Designing a minibinder for a peptidase C39 domain

How do you cover a greasy patch when carboxylates and exposed backbone lie right beside it? That was the problem posed by our site on the peptidase C39 domain-containing protein from Ruminococcus gnavus. Burying hydrocarbon generally pays, but polar groups stripped of water need new partners.

Our target: MFQKKVHYVSQLGSMDCGIACLTMILNYYGCKSDIVDIGAEIQIGRDGMTLAQMKKIAEKHGFKFAAYQYNHEEKNLIEYLPAILCNDSHYVVVDKTKKKGKYILFDPANGRRVVDFLELRNGYKDISCVRYSK

Our starting minibinder, 89 residues long: MSRVARMAIAIAEGVIKKYKAKPGRSYYLYNPKTGMSKYVVVMRQGDKAYIVVVEAEPTEDPDVRKVKLVVRSKDGKYRKEFTFEKRLQ

Predicted structure:
Amino acid sequence: MFQKKVHYVSQLGSMDCGIACLTMILNYYGCKSDIVDIGAEIQIGRDGMTLAQMKKIAEKHGFKFAAYQYNHEEKNLIEYLPAILCNDSHYVVVDKTKKKGKYILFDPANGRRVVDFLELRNGYKDISCVRYSK
Amino acid sequence: MSRVARMAIAIAEGVIKKYKAKPGRSYYLYNPKTGMSKYVVVMRQGDKAYIVVVEAEPTEDPDVRKVKLVVRSKDGKYRKEFTFEKRLQ
């Protein structure tokens, strides 16, 4: 049985975390792009990628993409992994692991690590950005 | 185009010329709260691909930027980094 995996993309210095996260998600769904390819679609970038820009770029690649409020309920988050989470200044990708209650955090600035849900709840907003099938 | 963006692009163009490479895709980011700017461009020298990153940070002098220039290969085996100050024109 084939299992999809998120392949880590590091950011290229400051301000690229959103571009890196979107690149990871798009490649998970088959886009075969690197971070500069995705970044170049912004044309005149701001201090990072907004959720609206993420949506625009994802739609150009044929994916429906939306922000989803999961209210910090773990089962609501799991349903839509892999997903992009954010706080006031940073974006990360989260995916499930084989261990219940353990998640892999793909941090474009700091690498990959395994975390529990409490760490996600404490570190990030209760909004996730996901591919929305329709 | 801002003076900082022109400076960052010019620095990257100088690197591309020095490596006798051809430019590819690029992007520019700017943070209005901190004044940080970043220009990223892929350059190709034959079959070798490099990423040039120019970050420009404000200093106490509004006409001077602290620049961090990184040239790295896509496979991660090559990396050079330079830090210097540059006066905006």
């Amino acid at each position: 049985m084939f299992q999809k995996k998120v392949h880590y993309v590091s950011q290229l210095g400051s301000m690229d975390c959103g571009i890196a996260c979107l690149t990871m998600i798009l490649n998970y769904y088959g886009c075969k792009s690197d971070i500069v390819d995705i970044g170049a679609e912004i044309q005149i970038g701001r201090d990072g990628m907004t959720l609206a820009q993420m949506k625009k770029i994802a739609e150009k690649h044929g994916f429906k993409f939306a922000a989803y409020q999961y209210n910090h309920e773990e089962k609501n988050l799991i349903e839509y992994l892999p997903a992009i989470l954010c706080n006031d200044s940073h974006y990360v990708v989260v995916d499930k692991t084989k261990k219940k209650g353990k998640y892999i955090l793909f941090d474009p600035a700091n690498g990959r690590r395994v975390v529990d849900f409490l760490e996600l709840r404490n570190g990030y907003k209760d909004i996730s950005c996901v591919r929305y099938s329709k | 185009m801002s003076r900082v963006a022109r400076m960052a692009i010019a620095i990257a163009e100088g690197v591309i010329k020095k490596y006798k490479a051809k430019p590819g895709r690029s992007y520019y980011l700017y943070n209005p709260k901190t004044g940080m700017s970043k220009y990223v461009v892929v350059m190709r020298q034959g079959d070798k691909a490099y990423i040039v990153v120019v970050e420009a940070e404000p200093t106490e002098d509004p006409d001077v930027r602290k620049v961090k220039l990184v040239v790295r290969s896509k496979d991660g085996k090559y990396r050079k980094e330079f830090t210097f100050e540059k006066r905006l024109q």

Every structure and binding effect here was computed, and none was measured in a laboratory.

At the start, the binder's first strand paired with the target backbone at Gly45 and Asp47, while its side chains reached target Met15, Asp16, Ile19 and the helix around Val36. Its second and third strands met the target loop from Leu12 to Asp16. Each design mutated the parent sequence, meaning the best one so far.

Design 1. Arg25Lys, placed in the parent sequence, seemed favorable to predicted binding. On the first strand, both side chains rested against target Asp37 and Ala40 and formed a salt bridge with Asp37, so the contacts did not explain the gain. Lys25 was carried forward.

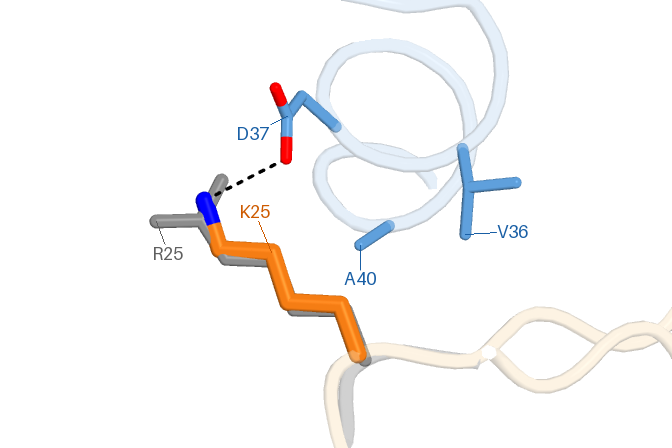
Arg25Lys beside target Val36, Asp37 and Ala40, with the old side chain gray, the new one orange and target residues blue. In every panel, a dashed line is a polar contact in that particular model; the text follows the consensus of the predictions, so the two can differ.

Design 2. Tyr27Leu was predicted to be highly unfavorable for binding. This first-strand tyrosine had hydrogen-bonded to target Asp16 and nestled against Ile19, Val36 and Gly39. With leucine, the binder could not be placed reliably, suggesting that a smaller hydrophobic group could not replace the ring and its hydroxyl.

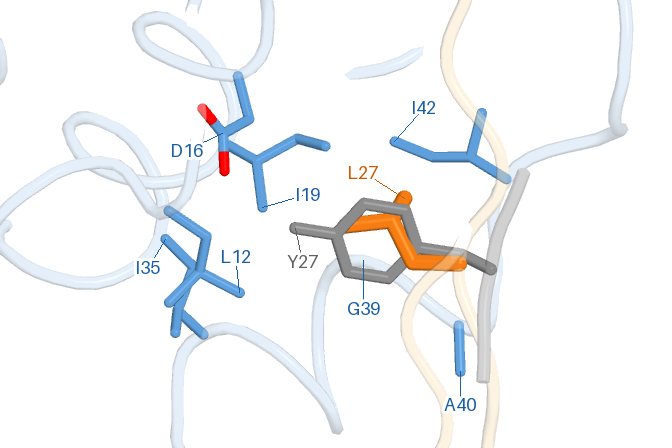
Tyr27Leu among target Asp16, Ile19, Ile35 and Gly39.

Design 3. Lys38Arg left us with a much weaker predicted binder. From the second strand, lysine had formed a salt bridge with target Asp16 and hydrogen bonds to the backbone of Leu12 and Ser14. Arginine kept the bridge and leaned on target Gly13 and Met15, but lost those backbone bonds, and binder Glu55 let go of target Ser14. Charge alone was apparently insufficient.

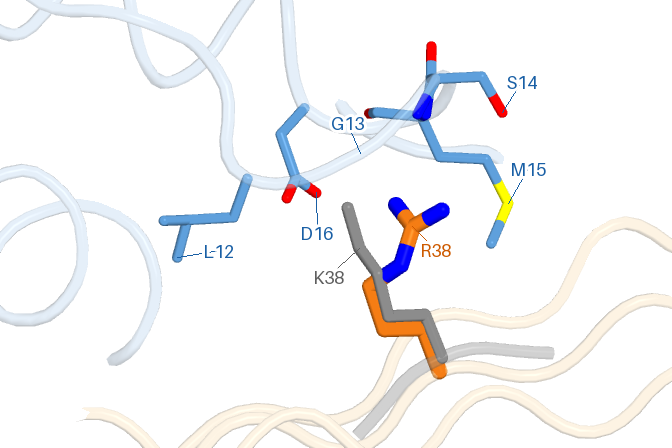
Lys38Arg at the target loop from Leu12 to Asp16.

Design 4. As for Asn31Asp, the modelled binder ended up binding about as well as before. The first-strand asparagine had only grazed target Met15 and Asp47. Aspartate brought a like charge near that Asp47, and binder Tyr27 lost its packing against target Asp16, with no evident cost. The mutation was not kept.

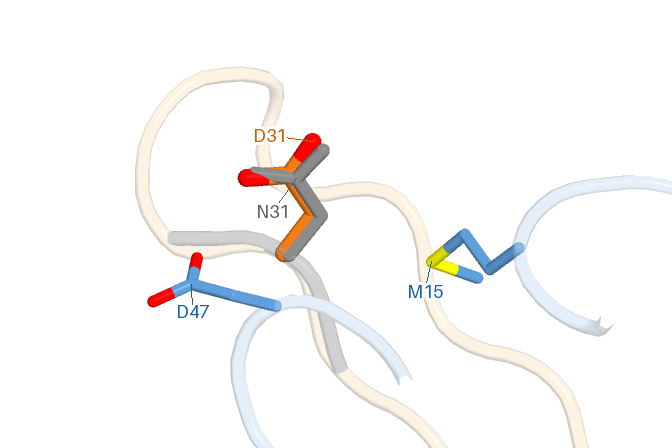
Asn31Asp near target Met15 and Asp47.

Design 5. With Tyr27Asn and Ser37Ala together, affinity was expected to decrease sharply. No dependable binding arrangement emerged. Binder Ser37 had merely brushed target Met15, so the likelier cause was asparagine's inability to span target Asp16 and the hydrophobic patch as tyrosine had.

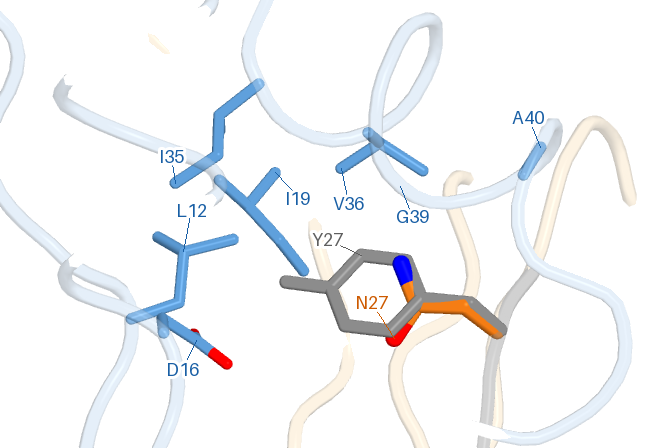
Tyr27Asn, laid onto the earlier design's pose, with target Asp16, Ile19 and Val36.

Design 6. Our model estimated that Glu55Asp diminished binding. From the third strand, glutamate had hydrogen-bonded to both the backbone and side chain of target Ser14. Aspartate, one methylene shorter, made no lasting contact, presumably for lack of reach. Binder Lys38 also lost its bond to target Leu12.

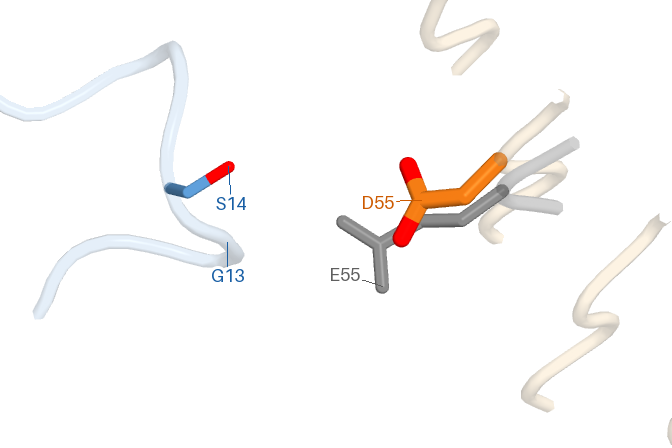
Glu55Asp beside target Gly13 and Ser14.

Design 7. Ser37Ala, placed alone in the parent sequence, seemed inconsequential for predicted binding. Either residue on the second strand only skimmed target Met15, and serine stayed. This pointed to Tyr27Asn as the damaging mutation in design 5.

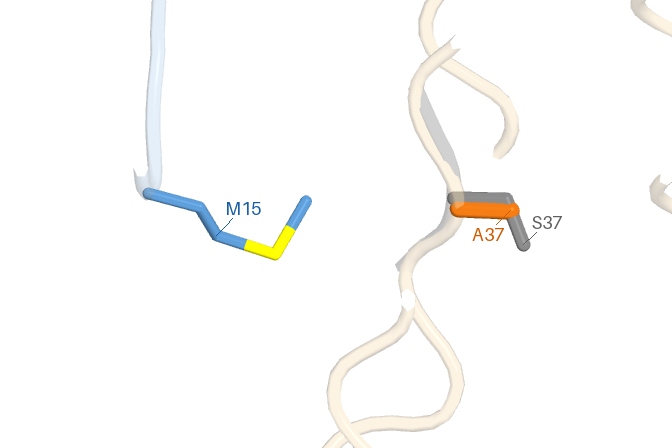
Ser37Ala near target Met15.

Design 8. Tyr30His with Glu55Asp was computed to be unfavorable for binding. Binder Tyr30 had paired its backbone with target Gly45 and Asp47. Histidine hardly met that stretch, and binder Tyr28 lost its backbone bond to target Gly45. Asp55 again missed target Ser14, and since that mutation had hurt by itself, histidine's share remained uncertain.

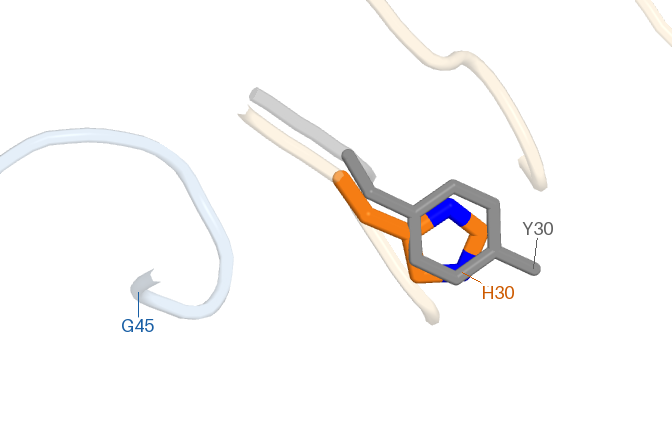
Tyr30His beside target Gly45.

Design 9. Ser26Tyr with Tyr27Phe left a far weaker binder in the prediction. Phenylalanine still covered target Ile19, Val36 and Gly39, and both new first-strand rings reached target Gln43, but the hydrogen bond to Asp16 was gone. The missing hydroxyl was a plausible cause, although neither mutation was tried alone.

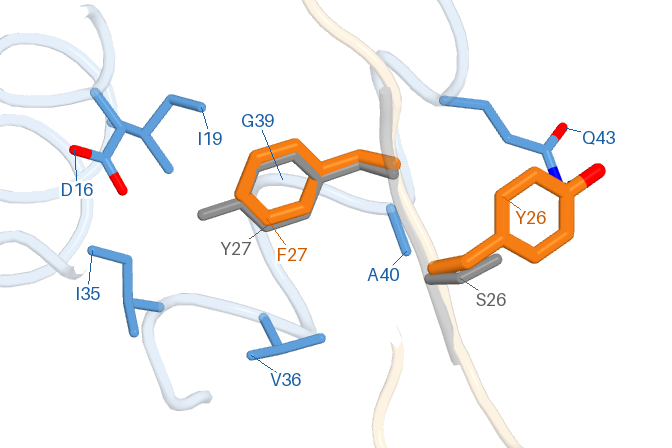
Tyr27Phe and Ser26Tyr with target Asp16, Ile19, Val36 and Gln43.

Design 10. As for Thr83Val, predicted binding ended up about where it had been. Neither residue on the fifth strand held any persistent contact with the target, and the parent sequence stood.

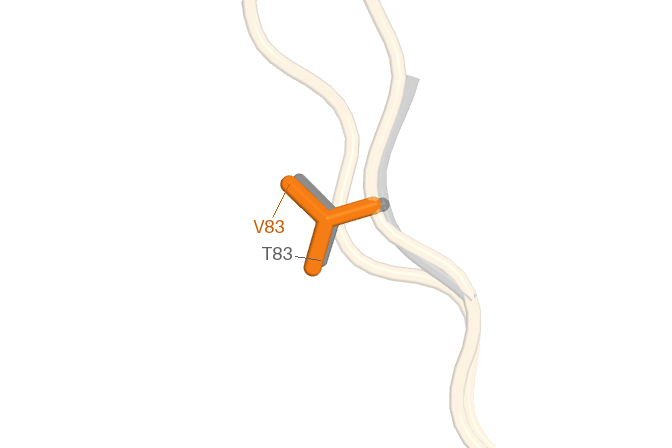
Thr83Val, with no target residue close enough to be drawn.

Design 11. With Leu29Phe, affinity was expected to fall steeply. The first-strand leucine had fitted among target Met15, Ile19 and Gly45, whereas phenylalanine yielded no trustworthy complex. The rigid ring was probably too bulky for that space.

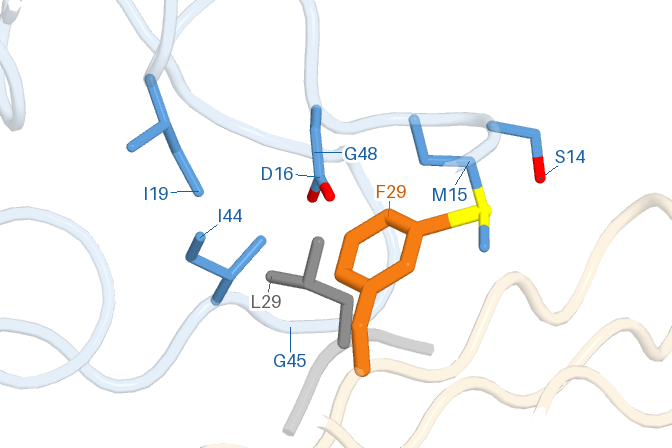
Leu29Phe among target Met15, Asp16, Ile19 and Gly45.

Design 12. Our model estimated that Lys38Gln with Asp47Lys greatly boosted binding. Glutamine traded lysine's salt bridge for a hydrogen bond to target Asp16, bonded to the backbone of Ser14 and Met15 instead of Leu12 and Ser14, and lay against Gly13 and Met15. Binder Val53 also gained contact with target Leu12. An amide both donates and accepts hydrogen bonds, which may have suited this loop. The binder's own residue 47, in a loop, made no stable contact before or after, though its charge reversal might have helped near an acidic site. Both mutations entered the parent sequence, their contributions unseparated.

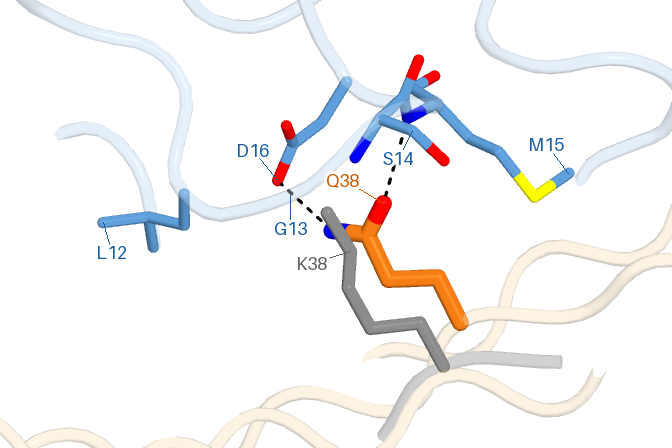
Lys38Gln at the target loop from Leu12 to Asp16.

Design 13. Lys17Phe, placed in the new parent sequence, seemed to matter little for computed binding. This position on the binder's first helix engaged the target with neither side chain, and lysine was retained.

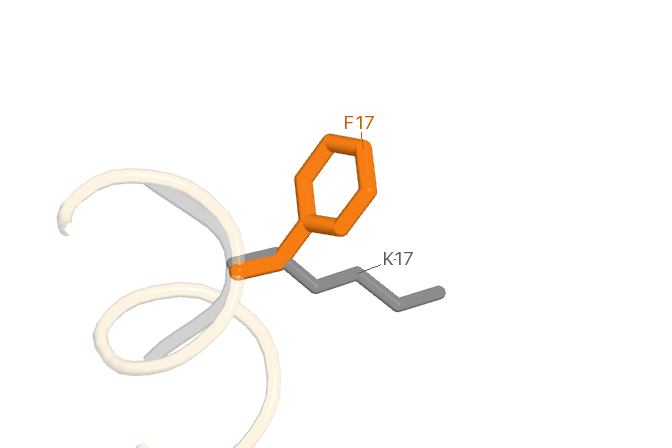
Lys17Phe, with no target residue near enough to be shown.

Design 14. Asn31Phe with Ser37Tyr was predicted to be neutral for binding. Phenylalanine settled against target Met15, Asp47 and Gly48, where asparagine had made only glancing contact, while Tyr37, like serine, scarcely reached Met15. The added contact brought no clear benefit, and neither mutation was kept.

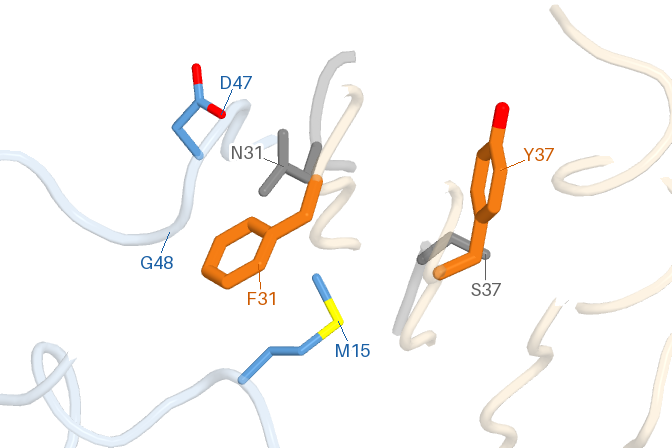
Asn31Phe and Ser37Tyr with target Met15, Asp47 and Gly48.

Design 15. Lys25Ile with Gln38Glu left the modelled binder much weaker. Isoleucine touched target Val36 and Ala40 but surrendered the salt bridge to Asp37. Glutamate kept glutamine's backbone bonds, yet replaced the hydrogen bond to target Asp16 with a nearby like charge. Either change could have been costly on this acidic surface.

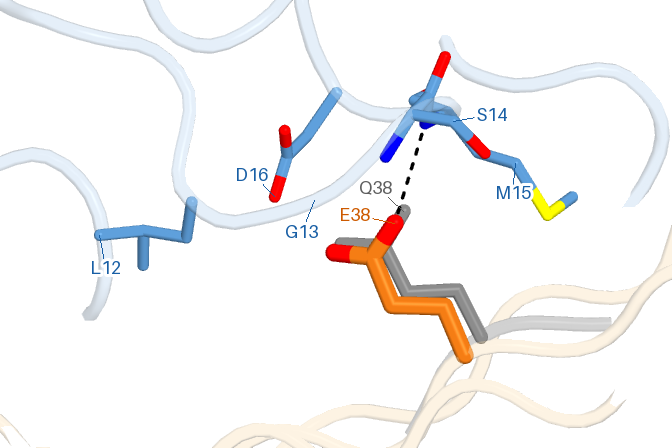
Gln38Glu beside target Ser14, Met15 and Asp16.

Design 16. As for Asn31Leu with Gln38Tyr, the binder ended up binding worse in the prediction. Leucine stayed as peripheral as asparagine. Tyrosine still hydrogen-bonded to target Asp16, but its backbone partner became Gly13 instead of Ser14 and Met15, and binder Val53 lost target Leu12. The larger ring may have fitted the loop less well, though it was not tested alone.

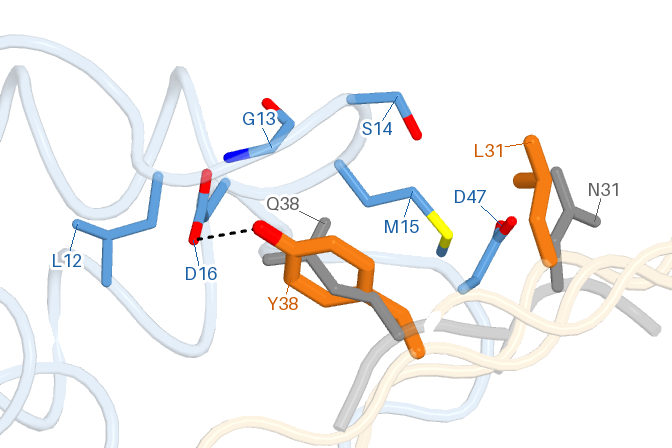
Gln38Tyr and Asn31Leu with target Gly13, Met15, Asp16 and Asp47.

The best overall was design 12, which carried Arg25Lys, Lys38Gln and Asp47Lys. It was predicted to bind far better than the start, with a confidently modelled interface.

Its sequence: MSRVARMAIAIAEGVIKKYKAKPGKSYYLYNPKTGMSQYVVVMRQGKKAYIVVVEAEPTEDPDVRKVKLVVRSKDGKYRKEFTFEKRLQ

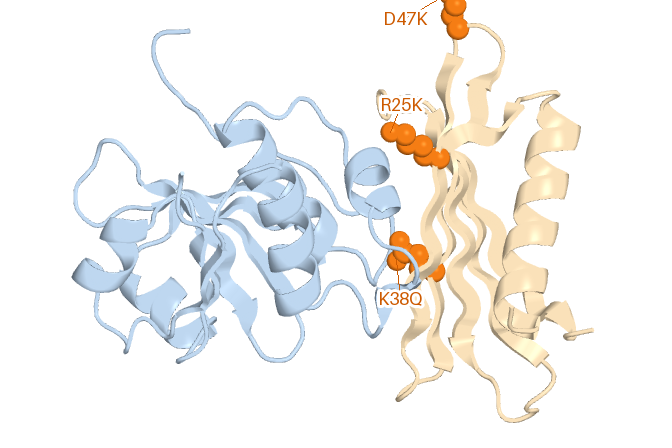
The final complex, with the target pale blue, the binder pale orange and the side chains that differed from the start as orange spheres.

So what did this target want? On the binder's first strand, the predictions favored tyrosine at 27, covering target Ile19 and Val36 while bonding to Asp16, leucine at 29, and backbone pairing through Tyr30. Facing the target loop, they favored glutamine at 38, seen only alongside binder Lys47, and glutamate at 55, long enough to reach target Ser14. Around these, binder Val42 covered target Val36, binder Ile51 and Val53 covered target Leu12, and binder Lys25 and Lys74 paired with target Asp37 and Asp34, respectively.

The predictions argued against replacing Tyr27, putting a ring at 29, shortening Glu55 or placing arginine at 38 and, less certainly, against an acid or an aromatic there. Above all, they favored hydrophobic side chains that fitted the available space, together with hydrogen-bond partners for target Asp16 and the backbone beside it.